The target is a glycosyltransferase family 25 protein from Gammaproteobacteria.

Target sequence: MRNLKSIYILSVKGSPRQANFKTFPFKYSFFYAISLDQLDVFDDDASFNKYKRIVRNTEKSCTLSHISIAKDFLGKNHDWLIILEDDAVIVGDFEKLLSSLDNHKFNRPTALIIGHSKTDPRFSIVQRLKQPLYNPFYIGDFRFGKKEVNYIGTVSYILNYPAAQILAKMDRPYWVADDWIEIEKKGINVFHIEENIIYENLDGVSSTGNKVYIRHDIYKKPISNIMSIIYHQVKFFLKEKCHF

Starting nanobody, numbered sequentially along the chain: QVQLVESGGGLVQAGGSLRLSCAVSGRTAFLRALGWFRQAPGKEREFVAGINTNNGETYVADSAKGRFTISRDNAKNSVYLQMDSLKPEDTALYYCAAGPYSSEEKIYNPSGWDYWGQGTQVTVSS

Computed backbone of the complex, before any changes:
């Protein structure tokens, strides 16, 4: 019994980035970002109360677009929703991961984060040491688990049907799209892949306009990175080996 | 929270043309499909044409292929049904509809559509 999968690529209508998917060997649909003149469903008051800032219109469009993909996915009645942003760069074995989902079932609403927007793949080891994987499990050959992180982007992730139902029911969203902690509060069990297989292309300003050359910051603060690694590895050891 | 208002119906001779319009208003961000259904007296409501609001793909019932064209004006937030080569069997009450699904499994089925207009009568005389 095969699990049916829907792959959506979130893009902007007319974007040249769509050409990057001409040779993509999987069946997929482009989904075009929610227009900036359709943002009135976003709950500005609740958002301000949570973040204590005015969320940008591109951030609202991103949240609404991901929710809209979940709503569209429900109409297909498939088992797995896979989302990529149009600047996704696949560096791992995406085909093998998708095949591994055929043999796995989650009873609870589940999100599997398989990409990272805010790091250079050349320094992925530094990020993995700073973000250790708690309570690990396998889907095929891929390790997943919990990470103590938030705001790592939405460049690629996977939802099972119950998780998509939770997002699709949200008529007045107020959170930024990569607020994964807030998404967990909605009842979606969020897991992270240990070694990301998808990264965001960092060759310019992100779709939200926020991105600074993150790889430059890593180069500029080597002592801070070493200190952060030590801290997180000690904390990981205490939690995993000593159950603190 | 979504309102649909049809216009453009009327009486037309067989072989003639008619253009239906539907003004769409309200909170439309989560709509995935706009379209037209029709209902003749004593018959069930049947799909005529639909359009995916995200990517612009169109769907036309077999009975209308080659004769009817659906289009959308994003700036006016309106959807149109151009009906050419009209036949007496096209006589029906035509409804504009909007819904959350654009998949082929859902778009042809009235149950996949959440919002409906009041309808505009099209009568094709022989």
């Amino acid at each position: 019994m095969r699990n049916l999968k829907s792959i959506y690529i979130l893009s902007v209508k007319g974007s040249p980035r769509q050409a990057n998917f001409k040779t993509f060997p999987f069946k997929y649909s482009f989904f075009y970002a929610i227009s900036l003149d359709q943002l009135d469903v976003f709950d500005d008051d609740a958002s301000f109360n949570k973040y204590k800032r005015i969320v940008r219109n591109t951030e609202k469009s991103c949240t609404l677009s991901h929710i809209s993909i979940a709503k569209d996915f429900l109409g297909k009645n498939h088992d797995w929703l896979i989302i990529l942003e149009d600047d996704a760069v696949i560096v791992g074995d995406f085909e093998k991961l998708l095949s591994s989902l055929d043999n796995h079932k989650f009873n609870r609403p589940t999100a599997l984060i398989i990409g990272h927007s805010k790091t250079d793949p050349r320094f992925s080891i530094v990020q993995r040491l700073k973000q250790p994987l708690y309570n690990p499990f396998y889907i095929g050959d891929f390790r997943f688990g919990k990470k103590e992180v938030n705001y790592i982007g939405t460049v690629s992730y996977i939802l099972n049907y119950p998780a998509a139902q939770i997002l699709a029911k949200m008529d007045r969203p107020y959170w930024v799209a990569d607020d994964w902690i807030e998404i967990e509060k909605k009842g979606i069990n969020v897991f992270h892949i240990e070694e990301n297989i998808i990264y965001e292309n960092l060759d310019g300003v992100s779709s939200t306009g926020n991105k600074v050359y993150i790889r430059h910051d890593i180069y500029k603060k080597p002592i801070s990175n070493i200190m952060s690694i030590i801290y997180h590895q000690v904390k990981f050891f205490l939690k995993e080996k000593c159950h603190f | 929270q979504v309102q649909l208002v049809e216009s453009g119906g009327g009486l037309v001779q067989a072989g003639g043309s008619l253009r239906l319009s539907c003004a769409v208003s309200g909170r439309t961000a989560f709509l995935r499909a706009l379209g037209w259904f029709r209902q003749a007296p004593g018959k069930e409501r049947e799909f005529v044409a639909g359009i995916n609001t995200n990517n612009g793909e169109t769907y036309v019932a077999d009975s209308a292929k080659g004769r009817f064209t659906i289009s959308r004006d994003n700036a006016k937030n309106s959807v149109y049904l151009q009906m050419d080569s009209l036949k007496p069997e096209d006589t029906a009450l035509y409804y504009c509809a909007a819904g959350p699904y654009s998949s082929e499994e859902k778009i042809y089925n009235p149950s996949g559509w959440d919002y409906w207009g009041q309808g505009t009568q099209v009568t094709v005389s022989s």

All structures and changes in binding described here are computed, not measured.

## Trial 1: N54→Y

The N54→Y variant's predicted grip on the target is far looser than the starting design's. N54, in CDR2, lies against target strand residues F31 and Y32 and hydrogen-bonds to the Y32 backbone. With tyrosine, no reliable pose emerges. A small amide suits an exposed backbone, and a ring probably cannot make the same approach.

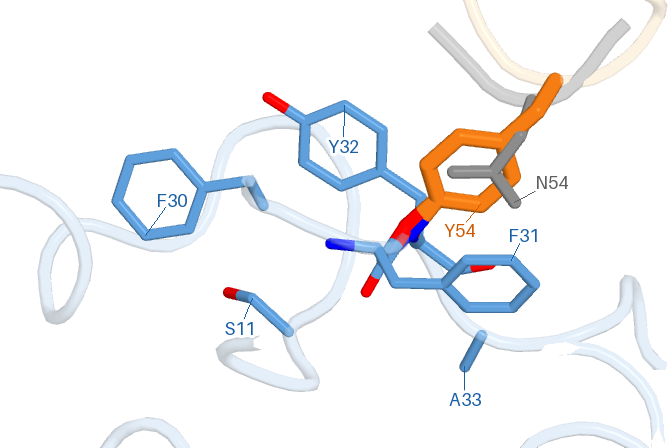
N54→Y beside target F31 and Y32, with the old side chain gray, the new one orange and target residues blue. These views use one predicted model apiece and draw its polar contacts as dashes; the discussion ignores those that don't recur across predictions.

## Trial 2: N54→M

In the model, N54→M seems to hurt binding badly, again leaving the binder's placement uncertain. Methionine is flexible but lacks asparagine's amide, which suggests that hydrophobic contact with target F31 and Y32 cannot replace the hydrogen bond.

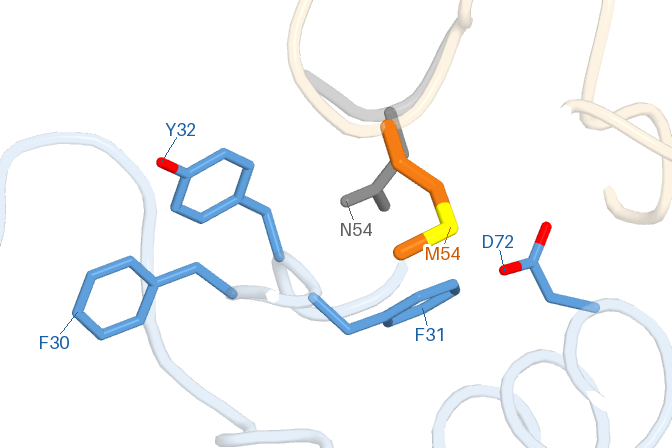
N54→M laid onto the earlier pose, near target F31 and Y32.

## Trial 3: K106→S

Once K106→S is made, the binder is expected to grip far more loosely than the best design so far. The CDR3 lysine rests on G75 in a target helix, while the serine variant has no dependable pose. Glycine leaves the helix surface open, and serine may be too short to cover it.

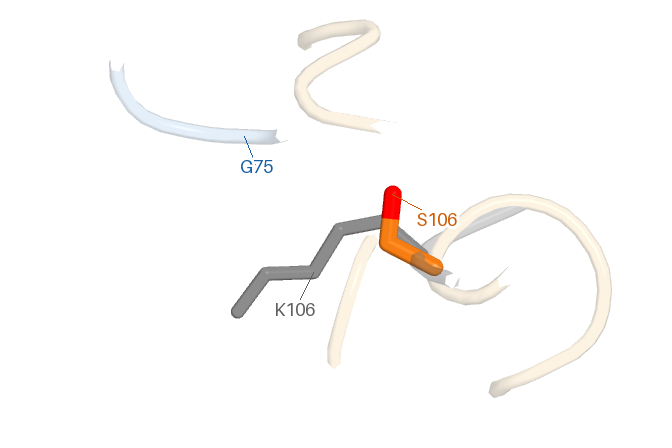
K106→S laid onto the earlier pose, near target G75.

## Trial 4: T28→S

T28→S makes the nanobody bind worse in the prediction. T28, in CDR1, hydrogen-bonds to target loop residue Q38. Serine keeps a hydroxyl, yet the complex is no longer modelled with confidence. Threonine's methyl group may help orient that hydroxyl or steady the loop.

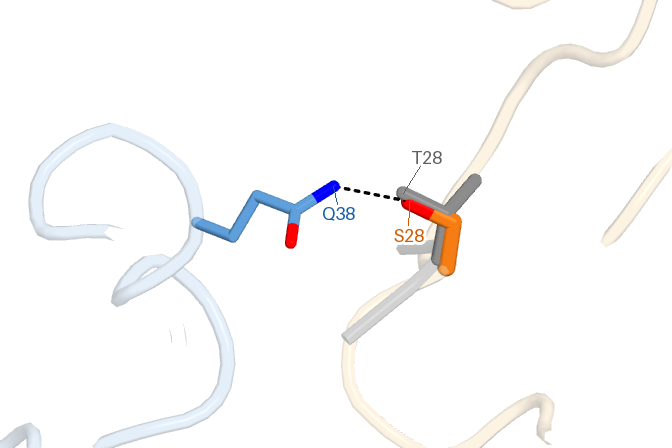
T28→S beside target Q38.

## Trial 5: E105→S

E105→S is likely a wash for predicted binding. The CDR3 glutamate only grazes target G75, whereas serine hydrogen-bonds to its backbone. That bond brings no evident gain, perhaps because it merely replaces one with water. The starting design remains the best so far.

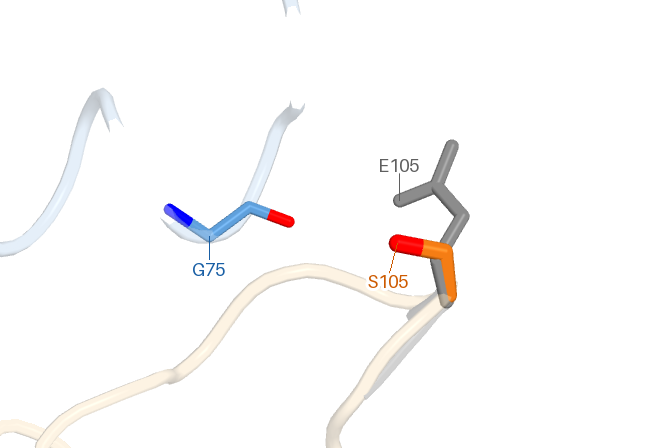
E105→S beside target G75.

## Trial 6: W113→Y

The binder with W113→Y is predicted to outbind the best design so far. Neither residue at this CDR3 position makes lasting contact with the target, but the backbone of binder S102 gains a hydrogen bond to target D72. The smaller ring may let the loop settle differently against the helix. The mutation is carried forward.

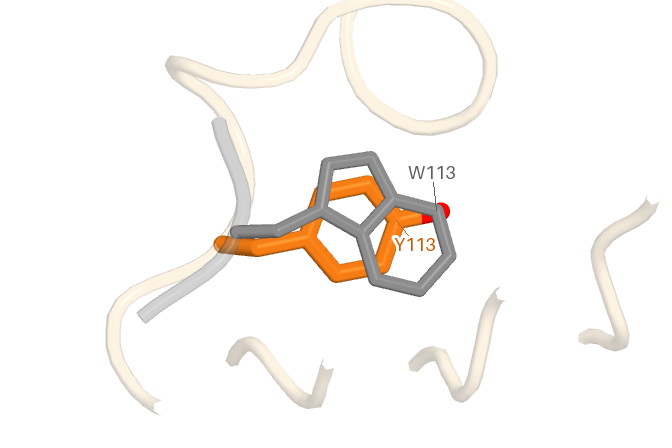
W113→Y, with no target residue close enough to draw.

## Trial 7: S103→D

The S103→D variant's computed grip is about the same as before. This CDR3 serine hydrogen-bonds to the backbone of target G75, while aspartate only brushes target D72 and K76. The bond appears dispensable, and the new charge, near both an acid and a base, offers no net benefit. S103 stays.

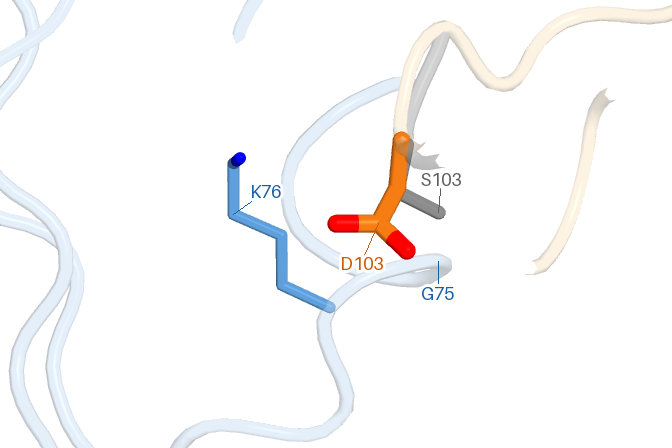
S103→D near target G75 and K76.

## Trial 8: P100→F

P100→F seems to hurt predicted binding and is dropped. Proline and phenylalanine at this CDR3 position both make only glancing contact with target K71 and D72, so the contacts do not explain the loss. Proline's rigidity may help shape the loop.

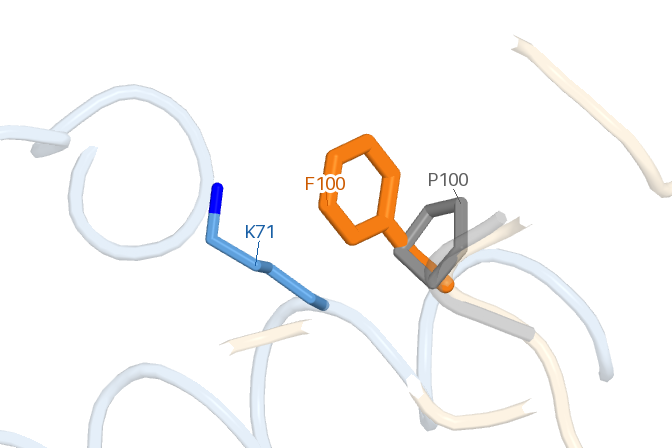
P100→F near target K71.

## Trial 9: F30→K

With F30→K in place, the binder is expected to hold the target far more loosely. Binder F30, in CDR1, nestles among target V41, L64, I67, S68, K71 and D171. The lysine variant cannot be placed reliably. This largely hydrophobic pocket probably favors a broad ring over a thin, charged chain, even with D171 nearby.

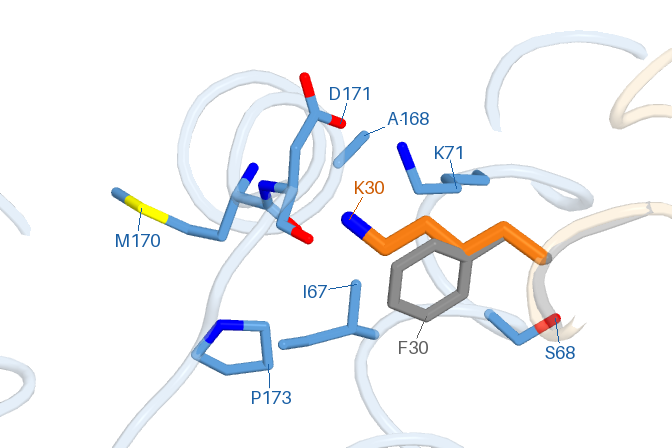
Binder F30→K laid onto the earlier pose, among target I67, S68, K71 and D171.

## Trial 10: K106→D

According to the model, K106→D makes the nanobody bind much worse. Lysine's contact with target G75 gives way to an uncertain pose, as it does with serine. Both replacements are short and lack a positive charge, so either reach or charge could be what matters.

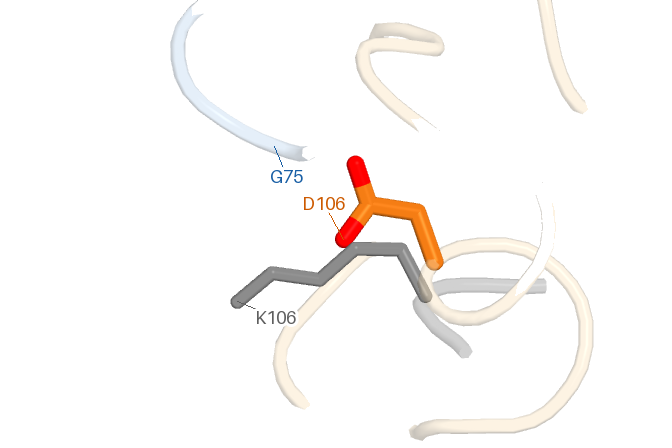
K106→D laid onto the earlier pose, near target G75.

## Trial 11: R27→W

R27→W is likely a major setback for computed binding. R27, in CDR1, lies against target V41 and R172, close to the latter's like charge. Tryptophan removes that potential repulsion but yields no convincing pose. Arginine's long, flexible chain may fit these target loops in a way a rigid ring cannot.

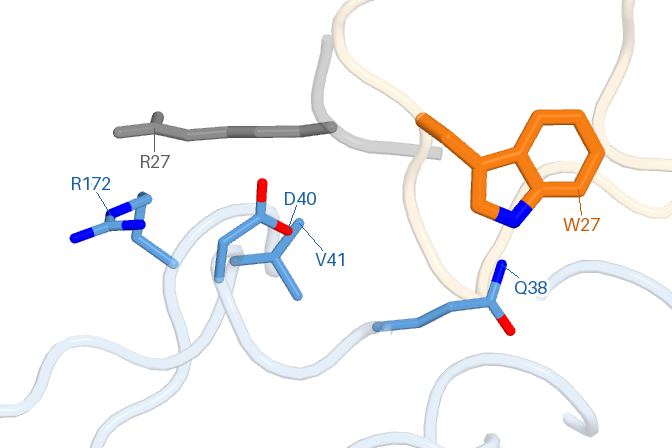
R27→W laid onto the earlier pose, near target D40, V41 and R172.

## Trial 12: G26→Q

The binder with G26→Q is predicted to fall far short of the best design so far. G26 only skims target D40, and the glutamine variant has no well-defined placement. So light a contact explains little, but CDR1 may need a backbone shape that glycine adopts most easily.

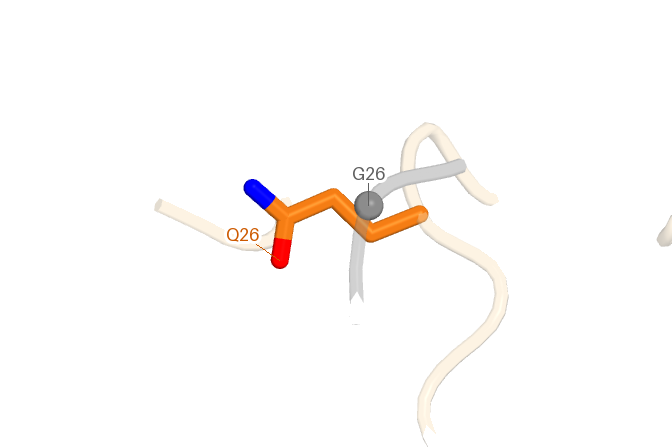
G26→Q, with no target residue close enough to draw.

## Trial 13: N54→W

The N54→W variant's modelled grip is far looser than that of the best design so far. Asparagine's packing on target F31 and Y32 and its bond to the Y32 backbone give way to another unreliable pose. Tyrosine, methionine and tryptophan are all larger and all lack the amide, so size and hydrogen bonding cannot be separated as causes.

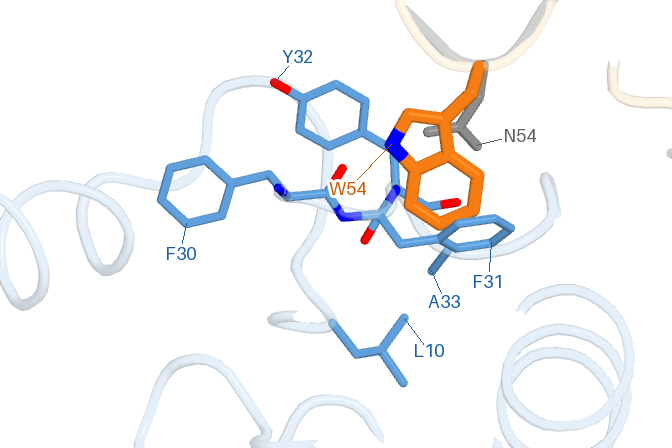
N54→W laid onto the earlier pose, near target F31 and Y32.

## Trial 14: F30→L

F30→L seems to damage predicted binding severely. Leucine keeps the hydrophobic character that should suit target V41, L64 and I67, yet it gives no trustworthy pose. Taken with the lysine result, this suggests that the pocket needs phenylalanine's size and flat shape as well.

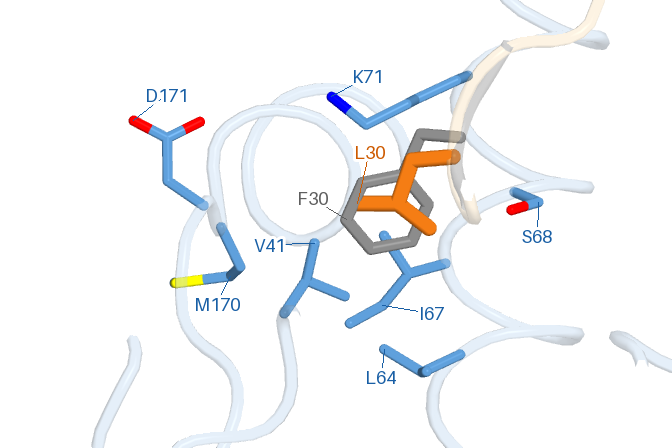
Binder F30→L among target V41, L64, I67, S68 and K71.

## Trial 15: Y108→R

Once Y108→R is made, the binder is expected to grip more tightly than the best design so far. Neither side chain at this CDR3 position touches the target consistently, so the contacts leave the gain unexplained. An effect on loop shape or overall charge is possible. The mutation is kept alongside W113→Y.

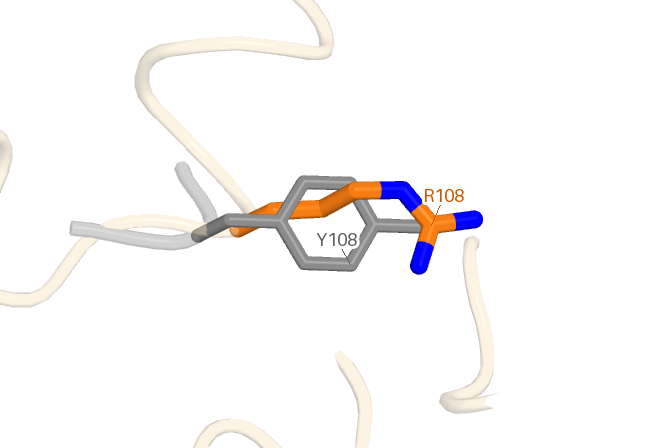
Y108→R, with no target residue close enough to draw.

## Trial 16: R32→L

R32→L makes the nanobody bind far better in the prediction, and it is kept. The CDR1 arginine lies against target F31 and hydrogen-bonds to target S68. Leucine gives up that bond and packs against F31 and D72.

Elsewhere in CDR1, R27 gains contact with target D40, the T28 backbone bonds to target Q38, and binder F30 reaches target P173. A compact hydrophobic side chain plausibly suits the target's F31 ring and lets the whole loop seat more closely.

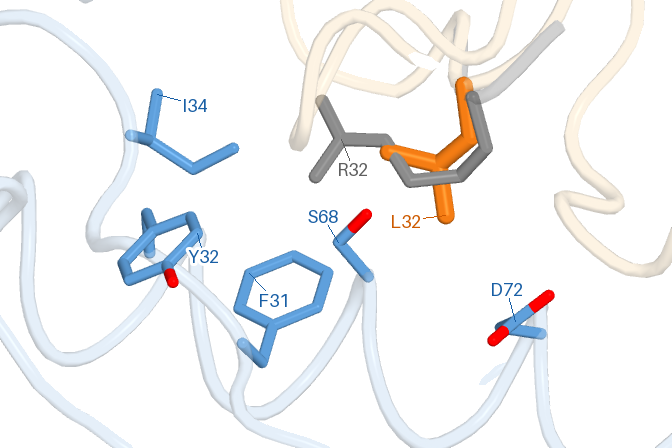
R32→L near target F31, S68 and D72.

## The resulting design

The best design overall carries R32→L/Y108→R/W113→Y. It has a confidently modelled interface and is predicted to bind far better than the starting nanobody.

Final sequence: QVQLVESGGGLVQAGGSLRLSCAVSGRTAFLLALGWFRQAPGKEREFVAGINTNNGETYVADSAKGRFTISRDNAKNSVYLQMDSLKPEDTALYYCAAGPYSSEEKIRNPSGYDYWGQGTQVTVSS

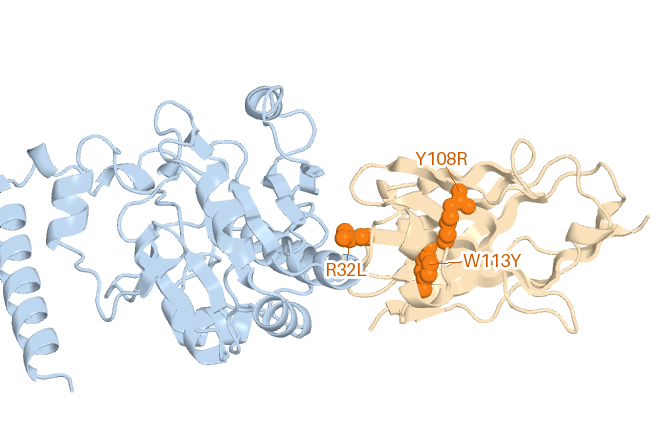
The final complex, with the target pale blue, the binder pale orange and the mutated side chains as orange spheres.

## What this target wants

The predictions favor an interface anchored by CDR1. Binder F30 supplies an aromatic ring to the pocket formed by target V41, L64, I67, S68, K71 and P173, and a compact hydrophobic residue at binder position 32 meets target F31. They also favor keeping binder G26 for its likely role in loop shape, R27 against target D40, V41 and R172, and T28 bonded to target Q38.

In CDR2, the preference is for the small amide of N54 at the target's Y32 backbone, with binder N55 packing alongside. In CDR3, Y101 covers the target helix from K71 to G75, S102 bonds to target D72, and the long, basic K106 rests on target G75. Binder positions 103 and 105 tolerate the polar swaps tried, while R108 and Y113 improve predicted binding without steady contact of their own.

The predictions argue against bulk at binder position 54, leucine or lysine at 30, short side chains at 106 and phenylalanine in place of P100. They also discourage tryptophan at 27, glutamine at 26 and even the conservative change to serine at 28.